# Changing a helical minibinder against a Knr4/Smi1-like protein

A lone arginine stood out among the acidic and uncharged residues of the binding site on the target, a Knr4/Smi1-like domain-containing protein from Pseudomonadota. A 63-residue minibinder faced this site with two helices. All structures and binding effects described here were computed, and none was measured.

Target sequence: MIPSNVKMHLTKASGDVNRTDRRSAEKTLHGLGIALDSEFGNFYLEYQGSFISPRPVAELLDIEGPAIPAIPDQTQYVRERYQIPEQYLALTSDESEGMYLYSKDDQAVYDFDLAMREQFLEGKVPPRWATFYQFLTWYFEEAS

Starting binder sequence: SKYAAKKSLHAQMRTLRYNVDQAGPELIKKTGNKDEVYAVVDKIKAGIDRIFSFLLKLAEKIP

Folding the sequences together gives this model.
């Protein structure tokens, strides 16, 4: 179930963040190798990006256009630039010498720091969020 | 609104960064200087990030 703070935040967002073309999103998720019933799949079938956080962090990308780059575009870029392994999807741009990466292998989210790239590629960096919903809860959490 | 302002700033930032990124491959192809081109691209993107960091801090003050 999508976290309630995420739903509350997105209900109040200006602009249309509700997914309008579920068929296109399903095809895109399949092309990315994402199970439709995963936390990642559930979120992007319900909502369409891009999204901004109450935190001073990068924009969360959509799985497809029209806003460019989307996750597939950014993923290809970071694979080429930084030799990021194929299990990772780039959730954000490479702002402030880092990005958030979703792993299809363990369904967790990593806080990728370019200065720690070598350790990350060696498997020495654990995920910062164990699940995609934990990442979303953090990403959309309001400051008090 | 604060959200609308932040969303607009992020969209502008994304567009500028994308345009810079798209210029890189053409220059690498024509010059053969991949490392030098990426160094310049990174400097430009860092400048974009810095400018928009200040603007986003101002937008955060919107009630």
């Amino acid at each position: 179930m999508i976290p309630s703070n995420v739903k509350m935040h997105l209900t109040k967002a200006s602009g249309d963040v509700n997914r309008t073309d579920r068929r296109s999103a399903e095809k895109t998720l399949h092309g990315l190798g994402i199970a439709l019933d995963s936390e990642f799949g559930n979120f992007y079938l319900e909502y369409q990006g891009s999204f901004i956080s109450p935190r001073p962090v990068a924009e969360l990308l959509d799985i497809e256009g029209p806003a460019i780059p989307a996750i597939p575009d950014q993923t290809q870029y970071v694979r080429e630039r930084y030799q990021i392994p194929e299990q990772y999807l780039a959730l954000t741009s490479d702002e402030s010498e880092g990005m958030y990466l979703y792993s299809k292998d363990d369904q967790a989210v990593y806080d990728f720091d370019l200065a720690m790239r070598e350790q990350f590629l060696e498997g020495k960096v654990p995920p910062r969020w164990a699940t995609f919903y934990q990442f979303l809860t953090w990403y959309f959490e309001e400051a008090s | 609104s604060k959200y609308a302002a932040k969303k607009s700033l992020h969209a502008q930032m994304r567009t500028l960064r994308y345009n810079v990124d798209q210029a890189g491959p053409e220059l690498i192809k024509k010059t053969g200087n991949k490392d030098e081109v990426y160094a310049v691209v990174d400097k430009i993107k860092a400048g974009i990030d810095r400018i928009f960091s200040f603007l986003l801090k101002l937008a955060e003050k919107i009630p």

Each design was made from, and compared with, the working design, meaning the best binder up to that point.

## Helix 1 along the target's loops

H10N replaced a histidine that lay against target Ile52 and Glu59. The change was expected to weaken binding and was dropped. Asn10 hydrogen-bonded to Glu59 but no longer reached Ile52, and binder Lys6, Met13 and Arg14 also lost contacts. The ring probably covered this patch better than a small amide could.

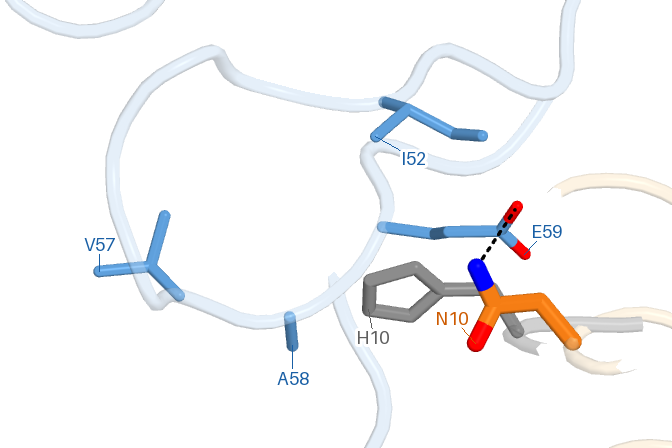
H10N beside target Ile52 and Glu59, with the old side chain gray, the new one orange and target residues blue. Here and below, any dashes link polar atoms that lie close in one sampled model; a bond that most other predictions lack is treated as absent in the text.

K6L+R17F removed a lysine that touched target Ile52 and the Ser53 backbone, and an arginine that paired with target Asp94 and lay against Glu95. In this variant, predicted recognition of the target was far poorer. No reliable pose emerged. Losing polar bonds may have mattered, but neither change could be blamed alone.

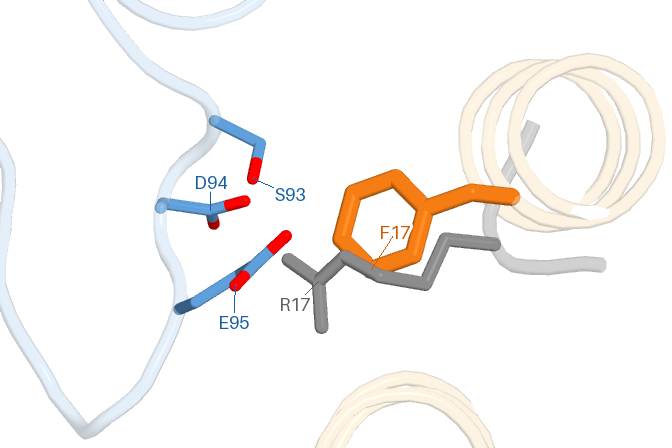
R17F near target Ser93, Asp94 and Glu95.

## Charged partners of both helices

D42N neutralized the helix 2 aspartate that formed a salt bridge with target Arg81. Carrying it, the binder was predicted to be far weaker than the working design, and it could not be placed with confidence. Since asparagine is about the size of aspartate, the missing charge was the likely cause.

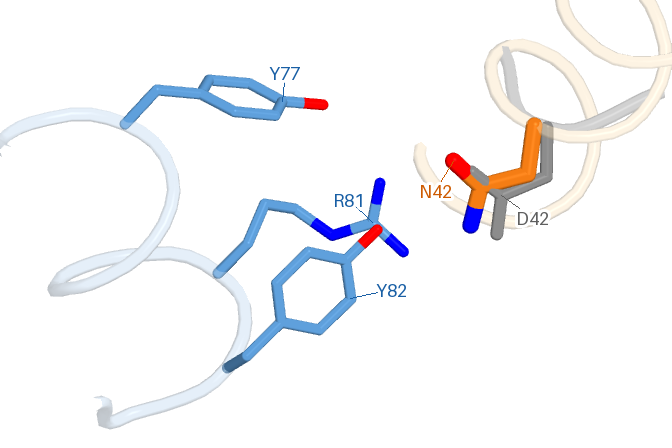
D42N, laid onto the earlier design's pose, near target Tyr77, Arg81 and Tyr82.

M13K altered a helix 1 methionine that rested on target Glu95. It strengthened modelled binding and entered the working design. Lys13 formed a salt bridge with Glu95, although binder Lys6 and Arg14 lost some contact and binder Asp49 came close to the like-charged Glu95. A polar side chain probably suited this acidic spot better than methionine.

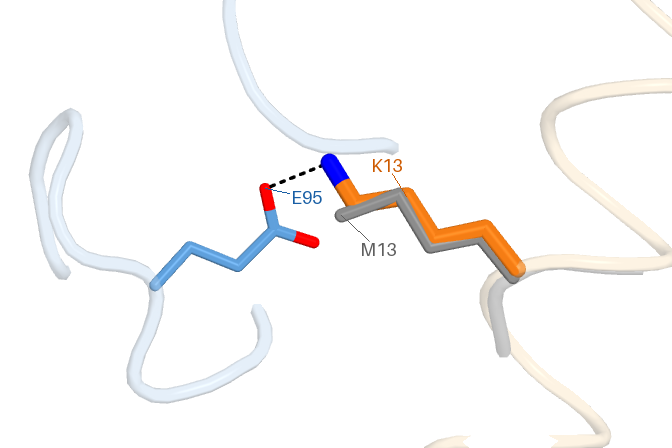
M13K beside target Glu95.

## The length of helix 1

R14K+D21R changed an arginine that bonded to target Ser50 and Glu59 and lay on Ile68 and Pro69, along with an aspartate that hydrogen-bonded to target Tyr77 near Asp94. The pair was expected to weaken binding greatly. Lys14 kept the same partners, while Arg21 traded the Tyr77 hydrogen bond for bonds to target Asp73 and Gln74. That trade or the loss of arginine's broad head at position 14 may have hurt, but the contacts did not explain so large a drop.

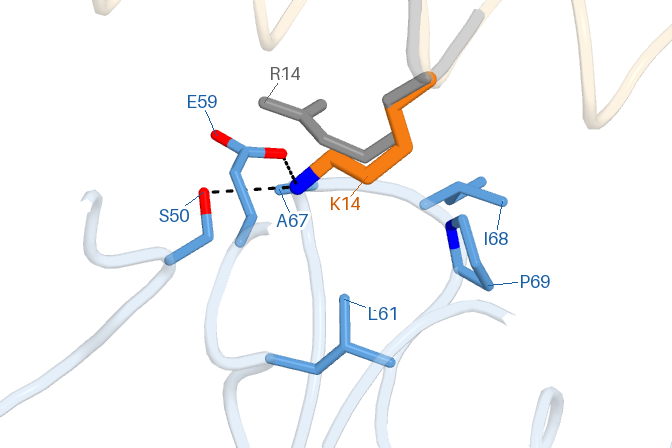
R14K among target Ser50, Glu59, Ile68 and Pro69.

K7N+R17N shortened a lysine that touched target Ile52 and the Ser50 backbone, and the arginine paired with target Asp94. Computed recognition was much poorer in this variant, which had no dependable pose. The short, neutral side chains may have failed to reach their partners, though their separate effects were unknown.

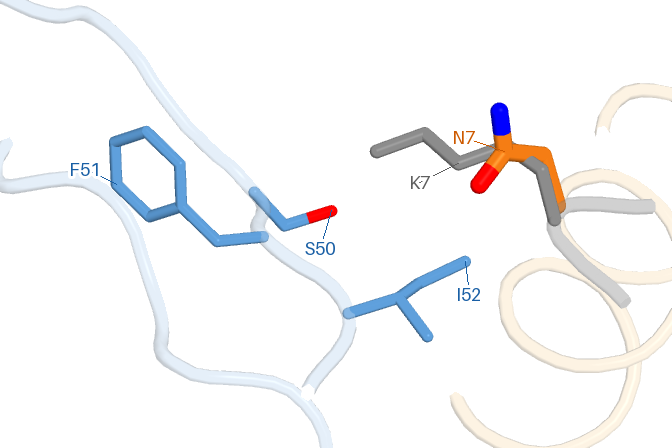
K7N near target Ser50, Phe51 and Ile52.

P25L replaced a proline that had no consistent contact with the target. With leucine there, the binder was predicted to be stronger, and the change was kept. Leu25 made no lasting contact in this model either, so contacts did not explain the gain. Leucine may simply have suited the helix better, as proline lacks a backbone hydrogen-bond donor.

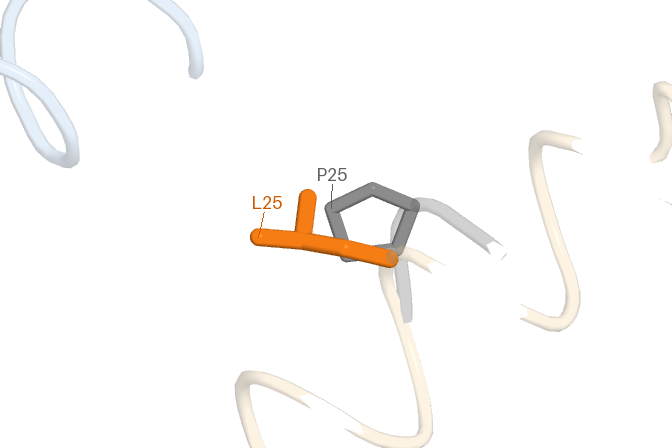
P25L, with no target residue close enough to be drawn.

Q22M exchanged a glutamine that also had no regular partner on the target. It left predicted binding essentially unchanged and was not kept. Met22 only grazed target Tyr77, apparently too lightly to matter.

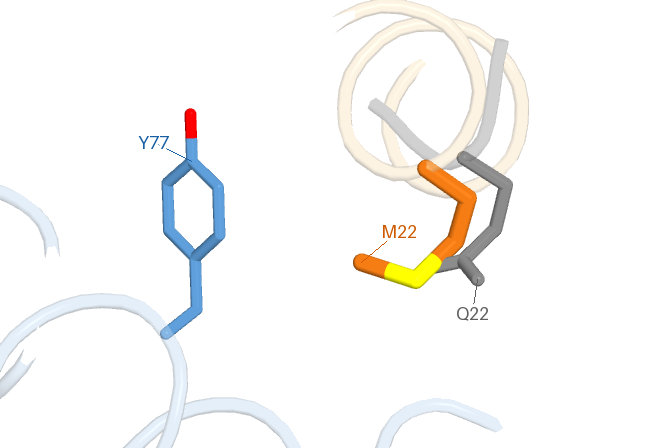
Q22M beside target Tyr77.

S8A took the hydroxyl from a serine with no stable target contact. It was expected to leave binding about as it was, and the serine stayed. Ala8 likewise found no partner, which suggested a position outside the interface.

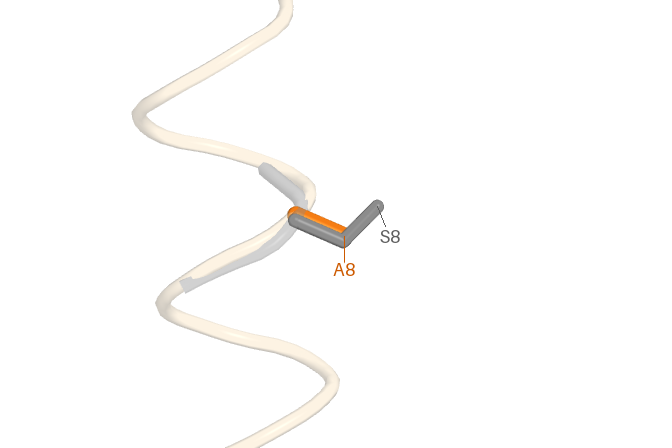
S8A, with no target residue near enough to show.

## Around target Asp94 and Glu95

R17L+D21N replaced the arginine bridged to target Asp94 and the aspartate that bonded to target Tyr77 while sitting near Asp94. In this variant, modelled recognition was better, and both changes were carried forward. Leu17 only brushed target Ser93 and Glu95, whereas Asn21 kept the Tyr77 contacts and hydrogen-bonded to Asp94. Binder Arg14 gained contacts with target Leu61 and the Ile68 backbone, and binder Lys45 reached the Asp94 backbone. Turning a repulsion into a hydrogen bond plausibly outweighed the lost salt bridge, but neither change was tested alone.

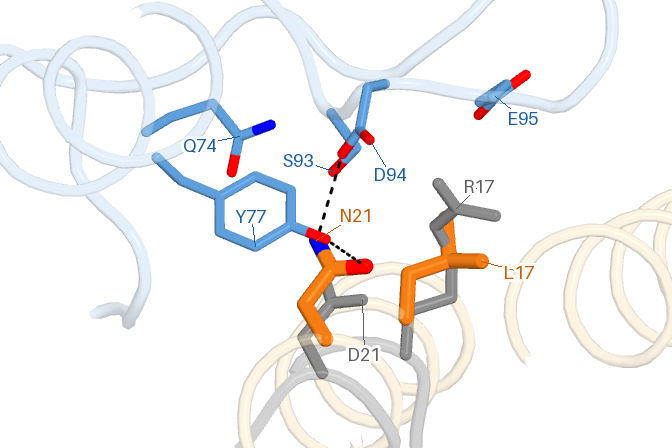
R17L+D21N near target Tyr77, Ser93, Asp94 and Glu95.

K13N removed the lysine paired with target Glu95. Carrying it, the binder was predicted to be little different from the working design, which kept Lys13. Asn13 hardly reached Glu95, so the earlier gain at this position may have owed more to replacing methionine with a polar residue than to the salt bridge.

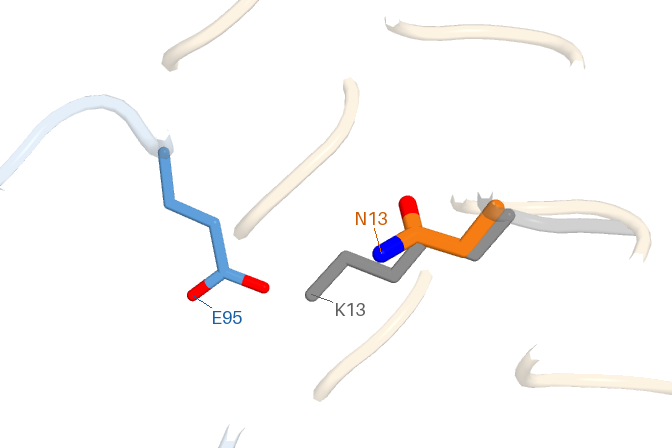
K13N beside target Glu95.

Y18F+D49Y changed a tyrosine lying on target Ile68 and Pro69, and a helix 2 aspartate that hydrogen-bonded to target Ser96 near Glu95. The pair weakened computed binding. Phe18 kept its packing and also touched target Asp73, while Tyr49 leaned on Glu95 and Ser96 without the hydrogen bonds. Binder Asn21 and Lys45 lost hydrogen bonds to target Asp94, and binder Lys7 left Ile52. The thinner polar network was a likely cause, though either change could have contributed.

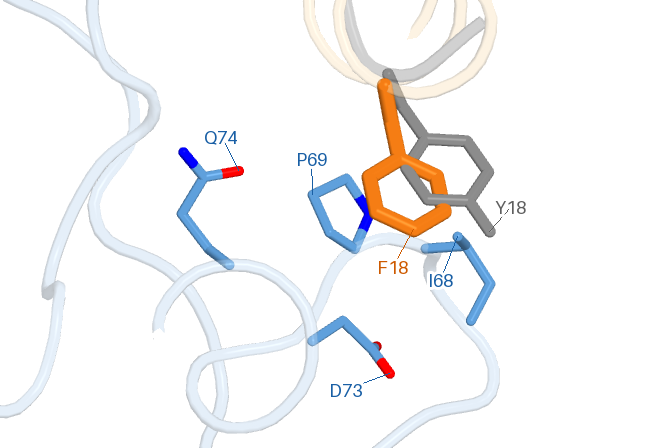
Y18F near target Ile68, Pro69 and Asp73.

H10F+K13P replaced the histidine on target Ile52 and Glu59 and the lysine bridged to target Glu95. This design was expected to bind far more weakly. Phe10 kept the histidine's partners, but Pro13 had none, binder Tyr3 left Ile52, and binder Asn21 lost its bond to target Asp94. A proline within helix 1 may have distorted it, although a cost from phenylalanine could not be excluded.

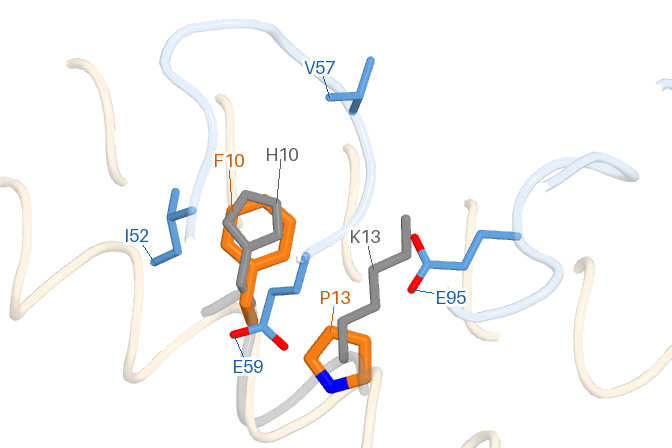
H10F+K13P near target Ile52, Glu59 and Glu95.

D49R reversed the charge of the aspartate that bonded to target Ser96 beside the acidic Glu95. Predicted recognition was far poorer in this variant. Arg49 bonded to the backbone of target Asp94 and Ser96, but lost the bond to the serine side chain and made no salt bridge. Binder Lys45 lost its Asp94 backbone bond, and binder Arg14 left target Leu61. As with tyrosine here, bulk may have disturbed an arrangement that fitted a short side chain, despite the complementary charge.

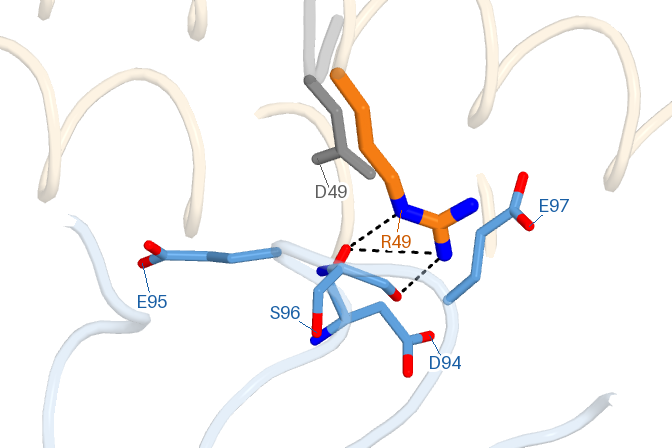
D49R beside target Asp94, Glu95 and Ser96.

## The target helix bearing Tyr77 and Arg81

L25F enlarged a leucine that by now rested on target Tyr77. Carrying it, the binder was predicted to be weaker than the working design. Phe25 touched target Glu80 as well as Tyr77, so lost contact was not the explanation. The rigid ring may have fitted less well beside the acid.

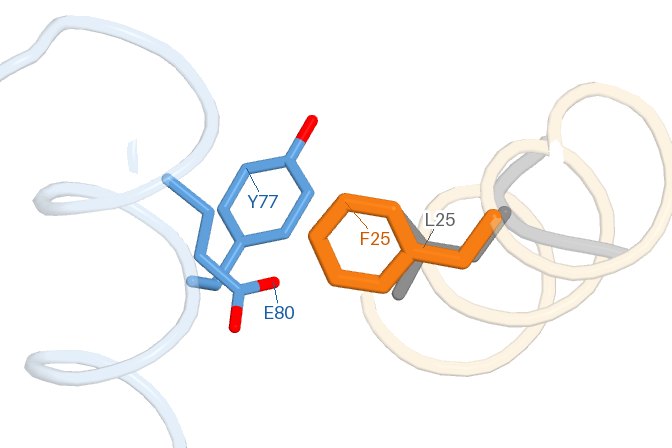
L25F near target Tyr77 and Glu80.

Y38Q replaced the helix 2 tyrosine that lay against target Arg81. It sharply weakened modelled binding and left no trustworthy pose. An aromatic ring offers arginine a broad, flat surface, which glutamine probably could not supply.

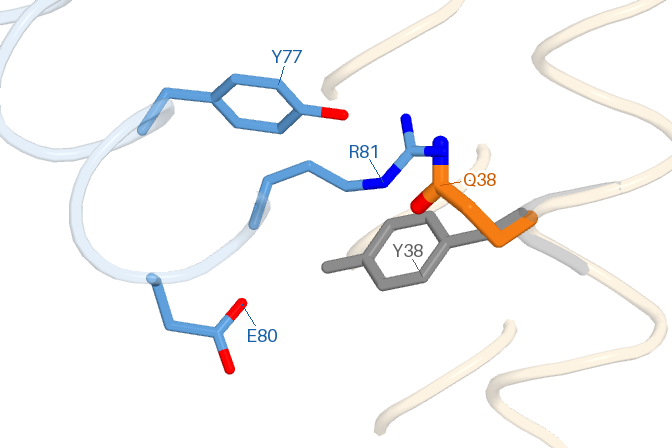
Y38Q, laid onto the earlier design's pose, near target Tyr77, Glu80 and Arg81.

K6I+D42P changed a lysine that skimmed target Ile52, Ser53 and Pro54, and the aspartate paired with target Arg81. The pair was expected to weaken binding severely. The binder took a different pose, with Pro42 on target Ile68 and Pro69 and Ile6 lacking a steady partner. Losing the salt bridge and straining helix 2 were plausible causes, the former in line with D42N, but the two changes were not separated.

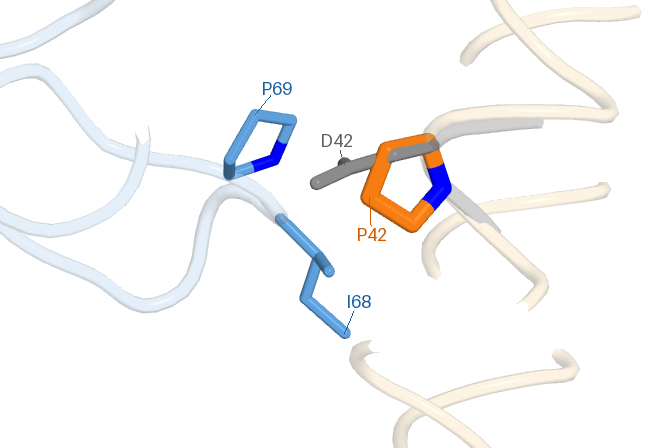
D42P near target Ile68 and Pro69, with the old binder laid onto the new pose.

## The interface as a whole

The best design carried M13K+R17L+D21N+P25L. It was predicted to bind far better than the starting binder, and its interface was modelled with confidence.

Final binder sequence: SKYAAKKSLHAQKRTLLYNVNQAGLELIKKTGNKDEVYAVVDKIKAGIDRIFSFLLKLAEKIP

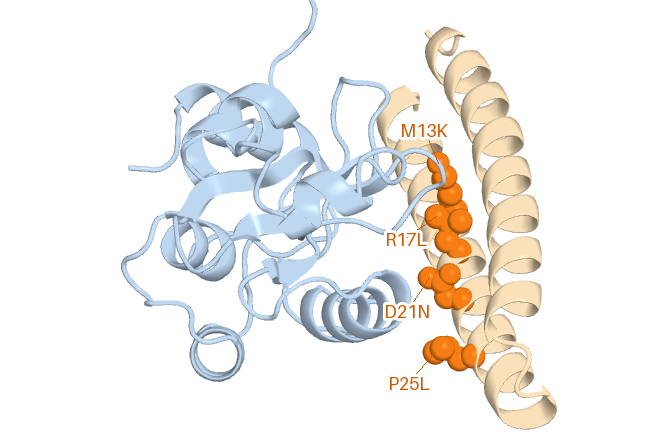
The final complex, with the target pale blue, the binder pale orange and the side chains that differ from the start as orange spheres.

On helix 2, the predictions favored an aromatic ring at position 38 and an acid at 42, both meeting target Arg81, and a short hydrogen-bonding side chain at 49 for target Ser96. Single changes supported each of these. Binder Lys34 and Lys45 added salt bridges to target Glu80 and Asp94, respectively, but were never varied.

On helix 1, they favored histidine over asparagine at 10, a polar residue at 13, and leucine over proline or phenylalanine at 25. Paired changes gave less direct support to arginine at 14 between target Glu59 and the Ile68 loop, a ring at 18 on that loop, and a neutral amide at 21, accompanied by leucine at 17, linking target Tyr77 and Asp94. The changes at 8 and 22 made little difference.

The predictions argued against removing either the ring or the acid facing target Arg81, against bulk at 49 and, less directly, against proline at 13 or 42. They also gave no general reward for positive charge on this largely acidic site, since both designs that introduced an arginine fared far worse.